The target is an alpha/beta hydrolase from Paenibacillus.

Target sequence: MVSMSSRMVEIADFPSVNLGNTRSLYVYLPPSYHVNTEKRYAVLYMHDGQHVFSADVTGESWEMHETADRLVSEGRMEEIIIVGIATVPHQRLNEYFHDNPRMHEVTDPPFAGEQYEAFIIEEVMPYMNATFRTLQGPEHTAMMGSSAGGIVTYNIGFRRPEIFGSPFS

Starting nanobody, numbered sequentially along the chain: QVQLVESGGGLVQAGDSLRLSCAASGRTSSLRVMGWFRQAPGKERERVASILLVIGLRDYADSVKGRFTISRDNAKRTLYLQMNTLKPEDTAVYYCAAKDASGKTYWGQGTQVTVSS

Computed backbone of the complex, before any changes:
Amino acid sequence: MVSMSSRMVEIADFPSVNLGNTRSLYVYLPPSYHVNTEKRYAVLYMHDGQHVFSADVTGESWEMHETADRLVSEGRMEEIIIVGIATVPHQRLNEYFHDNPRMHEVTDPPFAGEQYEAFIIEEVMPYMNATFRTLQGPEHTAMMGSSAGGIVTYNIGFRRPEIFGSPFS
Amino acid sequence: QVQLVESGGGLVQAGDSLRLSCAASGRTSSLRVMGWFRQAPGKERERVASILLVIGLRDYADSVKGRFTISRDNAKRTLYLQMNTLKPEDTAVYYCAAKDASGKTYWGQGTQVTVSS
């Protein structure tokens, strides 16, 4: 009997041409992924991936695993793939801000928000779409983050509605 | 830009069920989040339920958990609220709301739900 359980995958040292650095990607695969080999899934990209799926001083990562599994079992969320994009030490704020006059009041240049956006769209997403059974297109692709991660989510979502959109097409 | 039209309200007895619908039209491809709010006389408008459209993540006010279910039909561009085990305190005007990529919120005109004892 094949058990329907979710799985967690770490893709360590994922390189970035756009940013010139490496980082981990953390992938949550929903319970049906390894049982229903024909099913494809919408994808949620989350900033601050080190807090989503990997343990830190607060232990938040396994709570998100249990939360996703619980929400699915309760019918409160569809089965989806979740991709946590880790931060690189000391570069979070620069990567999460696009260049504009108001950001010079918050942190010092250089602002790498455009390069981080390109990293997600040109490097992370194509890798995910080639490696996992994803549904592609703006109607199946979402992004989420908090604090500065919420700012970069808003900026990318506003700039690229053809990538991050709505199922009401 | 985006128009939201609610339907399905009415007068019912406590314990009954009712299903609200919200048809979205216009530039619906920009919508990211939808939800139901309600406002009883003399009270502030409160969130009842919400759904992130792409991933189907649903959230509910504590007062309706286990009784109300939010859902949507993507092909019909329609949001639903299934309201079970209705109570007199559920009496309110129910509003459909949607938020687009820019953060702009759109509201329907509302539909009255009245629950008699």

Every structure and binding outcome described here is a computational prediction, not a measurement.

The first design mutates serine 102 to proline in the binder's CDR3, where the serine rests against target Phe158. The prediction flags a possible no-op for affinity, so the starting nanobody remains the incumbent. Pro102 loses that packing and only grazes target Tyr154, which suggests that the serine's contact contributes little.

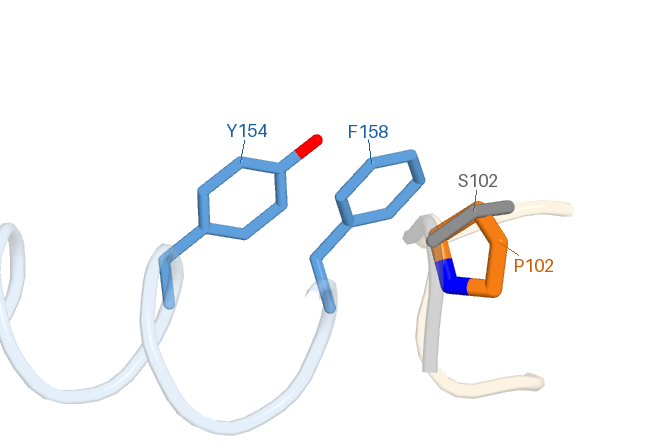
Serine 102 to proline beside target Tyr154 and Phe158, with the old side chain gray, the new one orange and target residues blue. In every panel, a dashed line is a polar contact in that particular model; only those that persist from model to model count as bonds in the text.

Next comes lysine 99 to glutamate, also in CDR3, where the lysine has no stable contact with the target. The model reports improved binding, and this design becomes the incumbent. Glu99 has no stable contact either, so the contacts do not explain why reversing the charge helps.

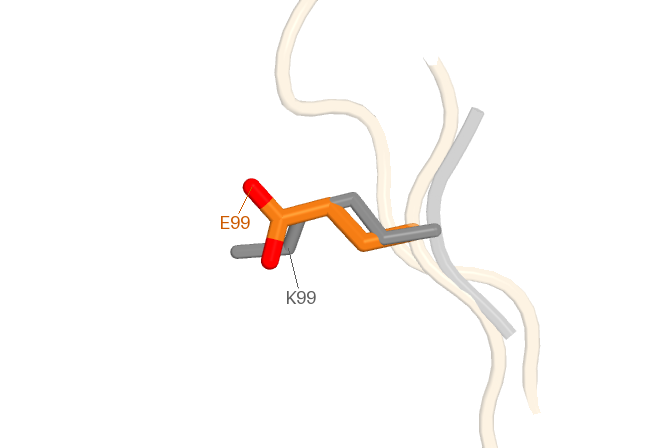
Lysine 99 to glutamate, with no target residue near enough to draw.

In CDR1, arginine 32 to leucine replaces a residue that hydrogen-bonds to the backbone of target Gly157 and Phe164. Per the model, binding moves downward from the incumbent, and Arg32 stays. Leu32 merely brushes target Gly165, probably because a shorter, nonpolar side chain has neither arginine's reach nor its hydrogen-bond donors.

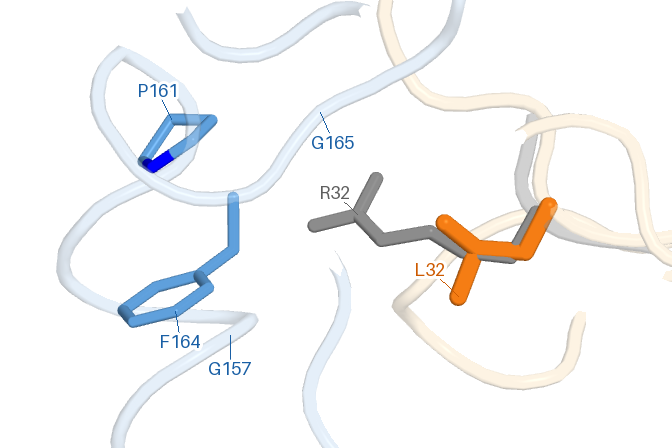
Arginine 32 to leucine, with target Gly157, Pro161, Phe164 and Gly165.

Glycine 56 to lysine adds a side chain in CDR2, where the glycine lightly touches target Arg76, Met77 and Glu78. As modelled, this variant may well bind far less tightly than the incumbent, and it is dropped. No reliable bound structure emerges. The loop may need glycine's small size or backbone freedom here.

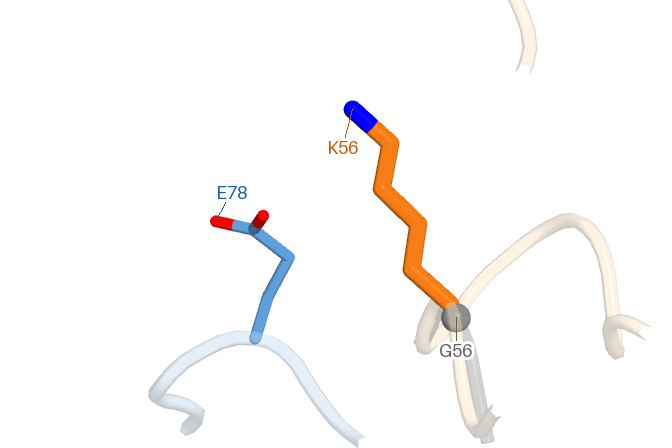
Glycine 56 to lysine, with target Glu78.

Serine 30 to asparagine alters a CDR1 residue that just reaches target Ser166. Carrying this mutation, the binder is expected to attach about as firmly, and the incumbent stands. Asn30 skims target Pro161 and Ser166, so neither polar side chain appears to supply much grip.

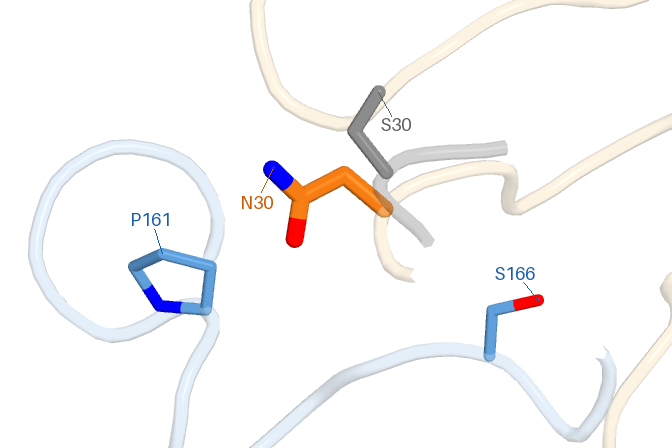
Serine 30 to asparagine, with target Pro161 and Ser166.

Leucine 52 to glycine removes a CDR2 side chain in faint contact with target Met144. The computed result is that it likely disfavors complex formation strongly, and it is not kept. The model cannot place this binder with confidence. Leucine's bulk may support the loop or cover nonpolar surface, despite its light contact.

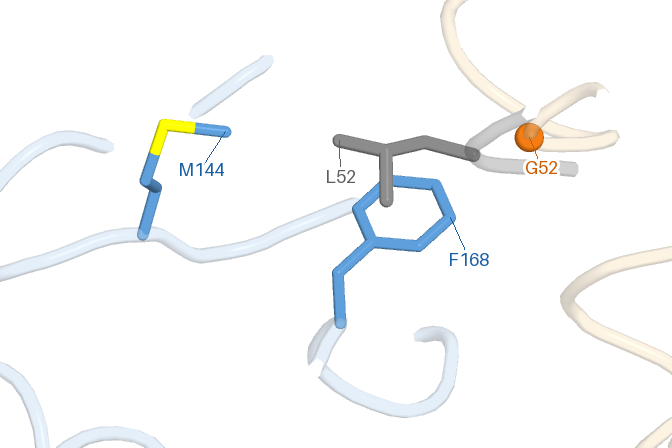
Leucine 52 to glycine, with target Met144 and Phe168.

Valine 54 to phenylalanine enlarges a CDR2 residue lying along target Glu139, His140, Thr141 and Ala142. The prediction flags a possible affinity loss, so Val54 stays. The ring gives up target Glu139 and adds target Ala42, Val43, Leu44 and Pro167. Its neighbors change partners: binder Ile55 trades target Leu44 for Met77, and binder Leu57 trades target Met77 for Arg76. The extra bulk seems to gain contacts by unseating the rest of CDR2.

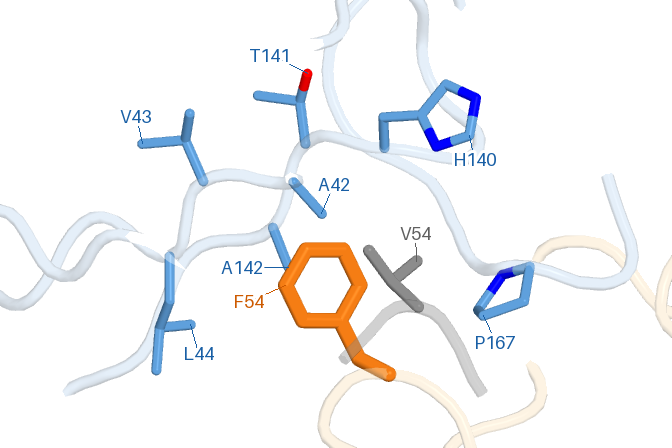
Valine 54 to phenylalanine, with target Ala42 through Leu44, His140 through Ala142, and Pro167.

Serine 30 to proline returns to the CDR1 residue that grazes target Ser166. The model reports severely impaired binding, and the incumbent holds. There is no trustworthy complex to inspect. Since asparagine is tolerated here, the likely trouble is proline's constrained backbone or missing amide hydrogen.

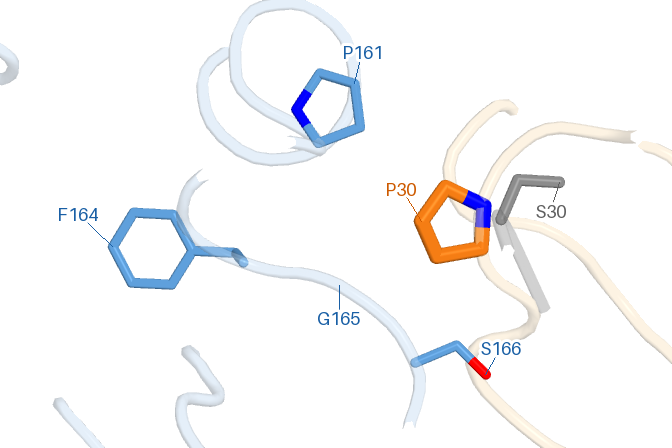
Serine 30 to proline, overlaid on the earlier design's pose, with target Pro161, Phe164, Gly165 and Ser166.

Alanine 101 to glutamine lengthens a CDR3 residue in slight contact with target Tyr154 and Gly157. Per the model, binding moves upward, and the new incumbent carries Glu99 and Gln101. The glutamine lies against target Gly157, Phe164 and Gly165 and hydrogen-bonds to the Gly165 backbone. Binder Glu99 now packs against and hydrogen-bonds to target Tyr154, while binder Arg32 bonds to the backbone of target Met143. The longer polar side chain appears to seat CDR3 well enough to outweigh the loss of some contacts with target Ser166 and Phe168.

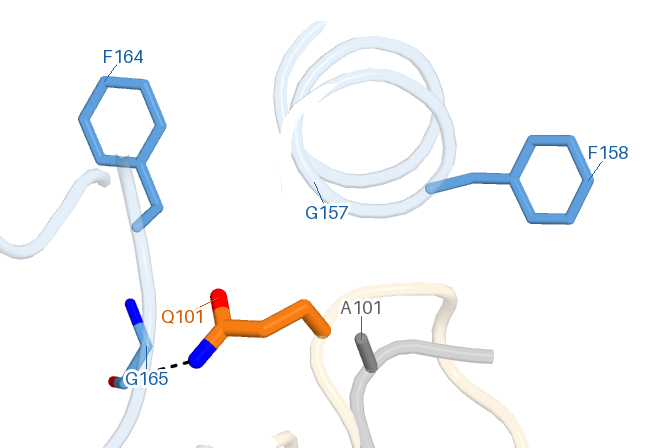
Alanine 101 to glutamine, with target Gly157, Phe158, Phe164 and Gly165.

Aspartate 59 to glycine changes the CDR2 residue that forms a salt bridge with target Arg76. As modelled, this variant may well bind much less tightly than the incumbent, so Asp59 stays. No dependable binding mode is found. Glycine cannot pair with the arginine's charge, and it may also loosen the backbone.

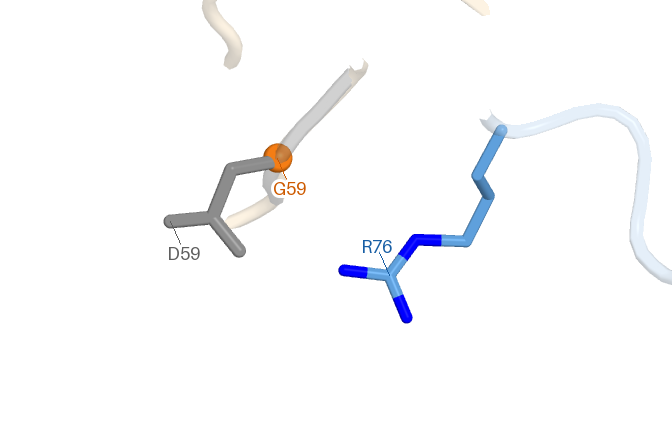
Aspartate 59 to glycine, overlaid on the earlier design's pose, with target Arg76.

Leucine 31 to isoleucine reshapes a CDR1 residue that brushes target Gly165, Ser166 and Phe168. With this mutation, the binder is predicted to attach less firmly, and Leu31 is retained. Ile31 makes a backbone hydrogen bond to target Ser166, but binder Glu99 leaves target Tyr154 and binder Gln101 leaves target Phe164. Branching closer to the backbone may shift the fit at the expense of CDR3.

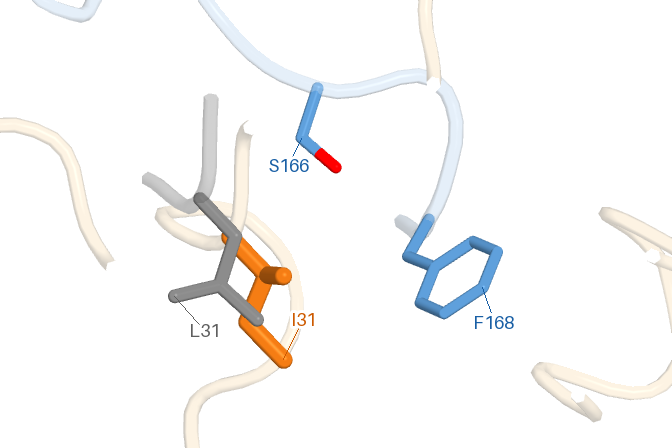
Leucine 31 to isoleucine, with target Ser166 and Phe168.

Valine 54 to phenylalanine is now tried with Gln101 present, the valine still lying along target Glu139 through Ala142. By the prediction, it likely disfavors complex formation strongly, and the incumbent is unchanged. The ring again reaches target Leu44, which binder Ile55 loses. Binder Leu57 also loses target Met77, and binder Arg32 its bond to target Met143. Crowding is a plausible cause in both backgrounds.

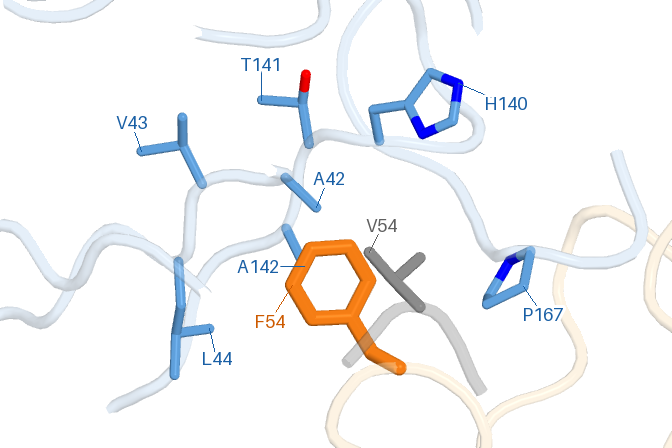
Valine 54 to phenylalanine, shown among target Ala42, Val43, Leu44, His140, Thr141, Ala142 and Pro167.

Isoleucine 55 to methionine alters a CDR2 residue that nestles against target Leu44 and Ile80 and pairs backbone to backbone with target Glu78. The prediction flags a possible large affinity loss, and Ile55 stays. Met55 keeps those contacts and adds target Met144, yet binder Val54 loses target Glu139, and the hydrogen bonds from binder Arg32 to target Met143 and binder Glu99 to target Tyr154 disappear. The longer, more flexible chain may position the binder less precisely than compact isoleucine.

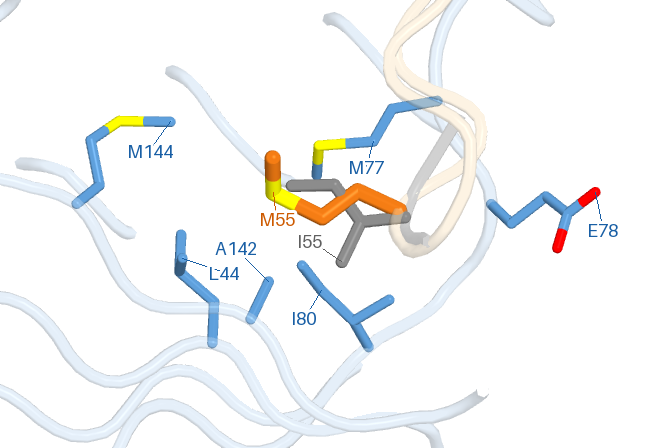
Isoleucine 55 to methionine, with target Leu44, Met77, Glu78, Ile80, Ala142 and Met144.

Glutamate 99 to tyrosine replaces the CDR3 residue that packs against and hydrogen-bonds to target Tyr154. The model reports greatly impaired binding, so Glu99 stays. Tyr99 finds no lasting partner, binder Thr28 and Ser29 lose their bonds to target Ser166, and binder Arg32 switches from target Met143 to Phe164. A carboxylate probably suits the target tyrosine's hydroxyl better than a bulky ring does.

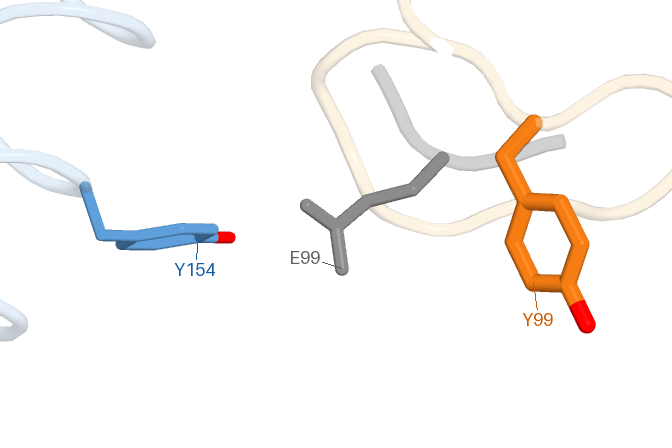
Glutamate 99 to tyrosine, with target Tyr154.

Leucine 52 to phenylalanine enlarges a CDR2 residue that now skims target Ala142 and Met144. Per the model, binding moves upward, and Phe52 joins Glu99 and Gln101 in the incumbent. The ring packs against both of those target residues, and binder Leu57 gains target Leu71. Together with the glycine result, this suggests a nonpolar space that leucine only partly fills.

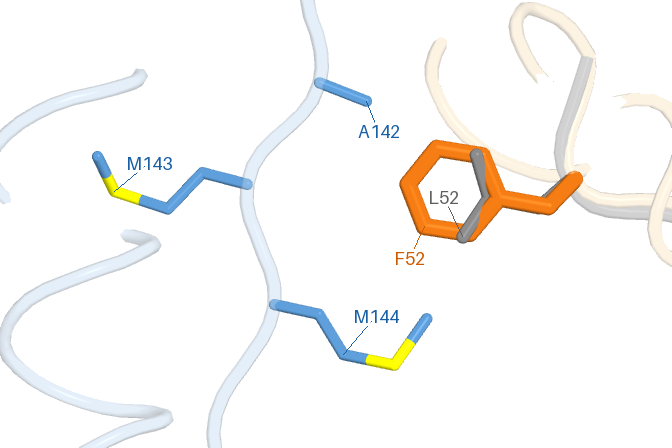
Leucine 52 to phenylalanine, with target Ala142, Met143 and Met144.

Threonine 28 to phenylalanine changes a CDR1 residue that leans on target Phe168 and makes a backbone hydrogen bond to target Ser166. As modelled, the variant may well bind far less tightly than the incumbent, and it is set aside. Phe28 holds no stable contact, and binder Ser29 loses target Ser169, although binder Leu31 gains a backbone bond to target Ser166. The ring may be too large for threonine's place.

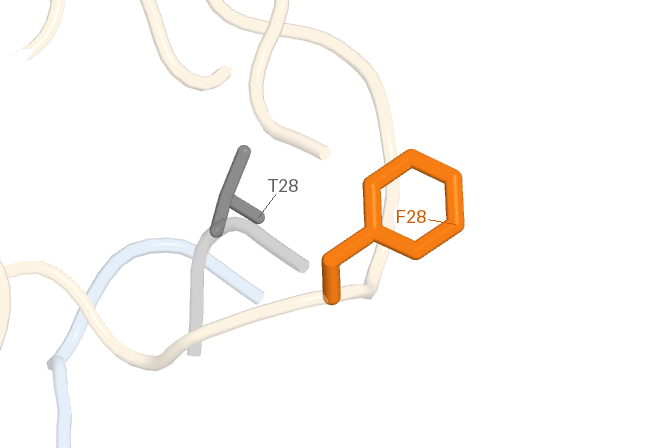
Threonine 28 to phenylalanine, with the old binder overlaid on the new pose and no target residue near enough to draw.

Glycine 56 to lysine is tried on the current incumbent, whose glycine still grazes target Arg76, Met77 and Glu78. In the model it likely disfavors complex formation strongly, and Gly56 stays. Once more the binder has no reliable placement. Any attraction to target Glu78 seems insufficient to offset the loss of glycine.

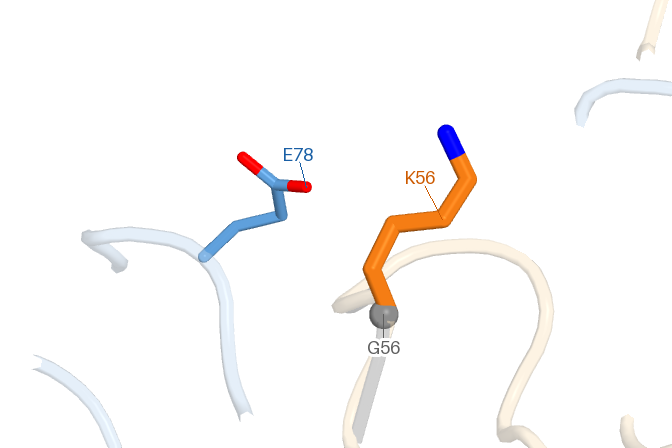
Glycine 56 to lysine, overlaid on the earlier design's pose, with target Glu78.

Serine 29 to histidine alters a CDR1 residue that touches target Ser169 and shares a backbone hydrogen bond with target Ser166. Carrying it, the binder is expected to attach with about equal firmness, so the incumbent stands. The packing against target Ser169 goes, as does that of binder Arg72 against target Phe168. The backbone bond survives, which may explain why the side chain change matters little.

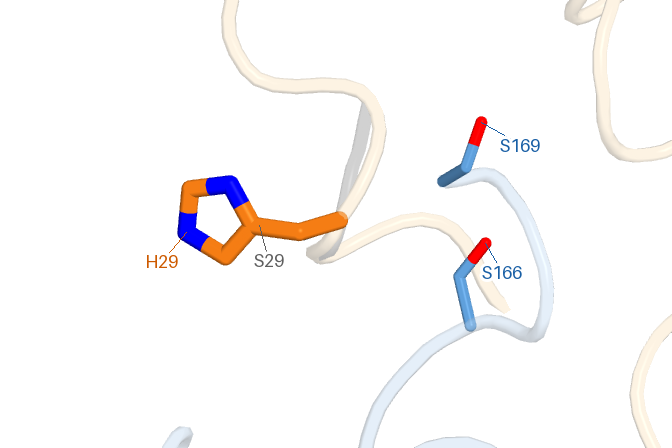
Serine 29 to histidine, with target Ser166 and Ser169.

The best design overall combines leucine 52 to phenylalanine, lysine 99 to glutamate and alanine 101 to glutamine. It is predicted to bind far better than the starting nanobody, with a confidently modelled interface.

Final sequence: QVQLVESGGGLVQAGDSLRLSCAASGRTSSLRVMGWFRQAPGKERERVASIFLVIGLRDYADSVKGRFTISRDNAKRTLYLQMNTLKPEDTAVYYCAAEDQSGKTYWGQGTQVTVSS

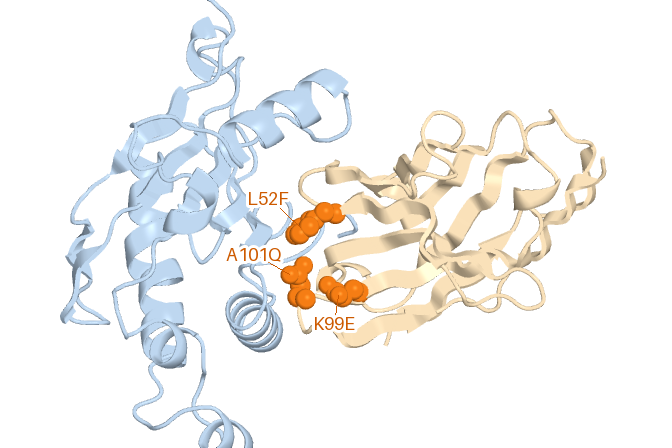
The whole final complex, with the target pale blue, the binder pale orange and the side chains of binder Phe52, Glu99 and Gln101 as orange spheres.

The predictions favor a binder whose CDR2 fits the target's nonpolar surface closely: aromatic Phe52 on target Ala142 and Met144, small Val54 along target Glu139 through Ala142, and branched Ile55 on target Leu44 and Ile80. They also favor keeping binder Gly56, and acidic Asp59 opposite target Arg76.

Elsewhere they favor polar side chains with reach: binder Glu99 for target Tyr154, and binder Gln101 and Arg32 for the target backbone at Gly165 and Met143. Binder Thr28 and Leu31 are best kept beside target Phe168. That ring also contacts binder Met34, Leu53, Arg72, Asn74 and Arg77, none of which is tested by mutation.

Binder positions 29, 30 and 102 tolerate some change without predicted gain. The predictions argue against phenylalanine at 28 or 54, tyrosine at 99, proline at 30, isoleucine at 31, leucine at 32, methionine at 55, lysine at 56 and glycine at 52 or 59. Added bulk appears to help where it fills a gap, and to hurt where it displaces neighbors that already fit.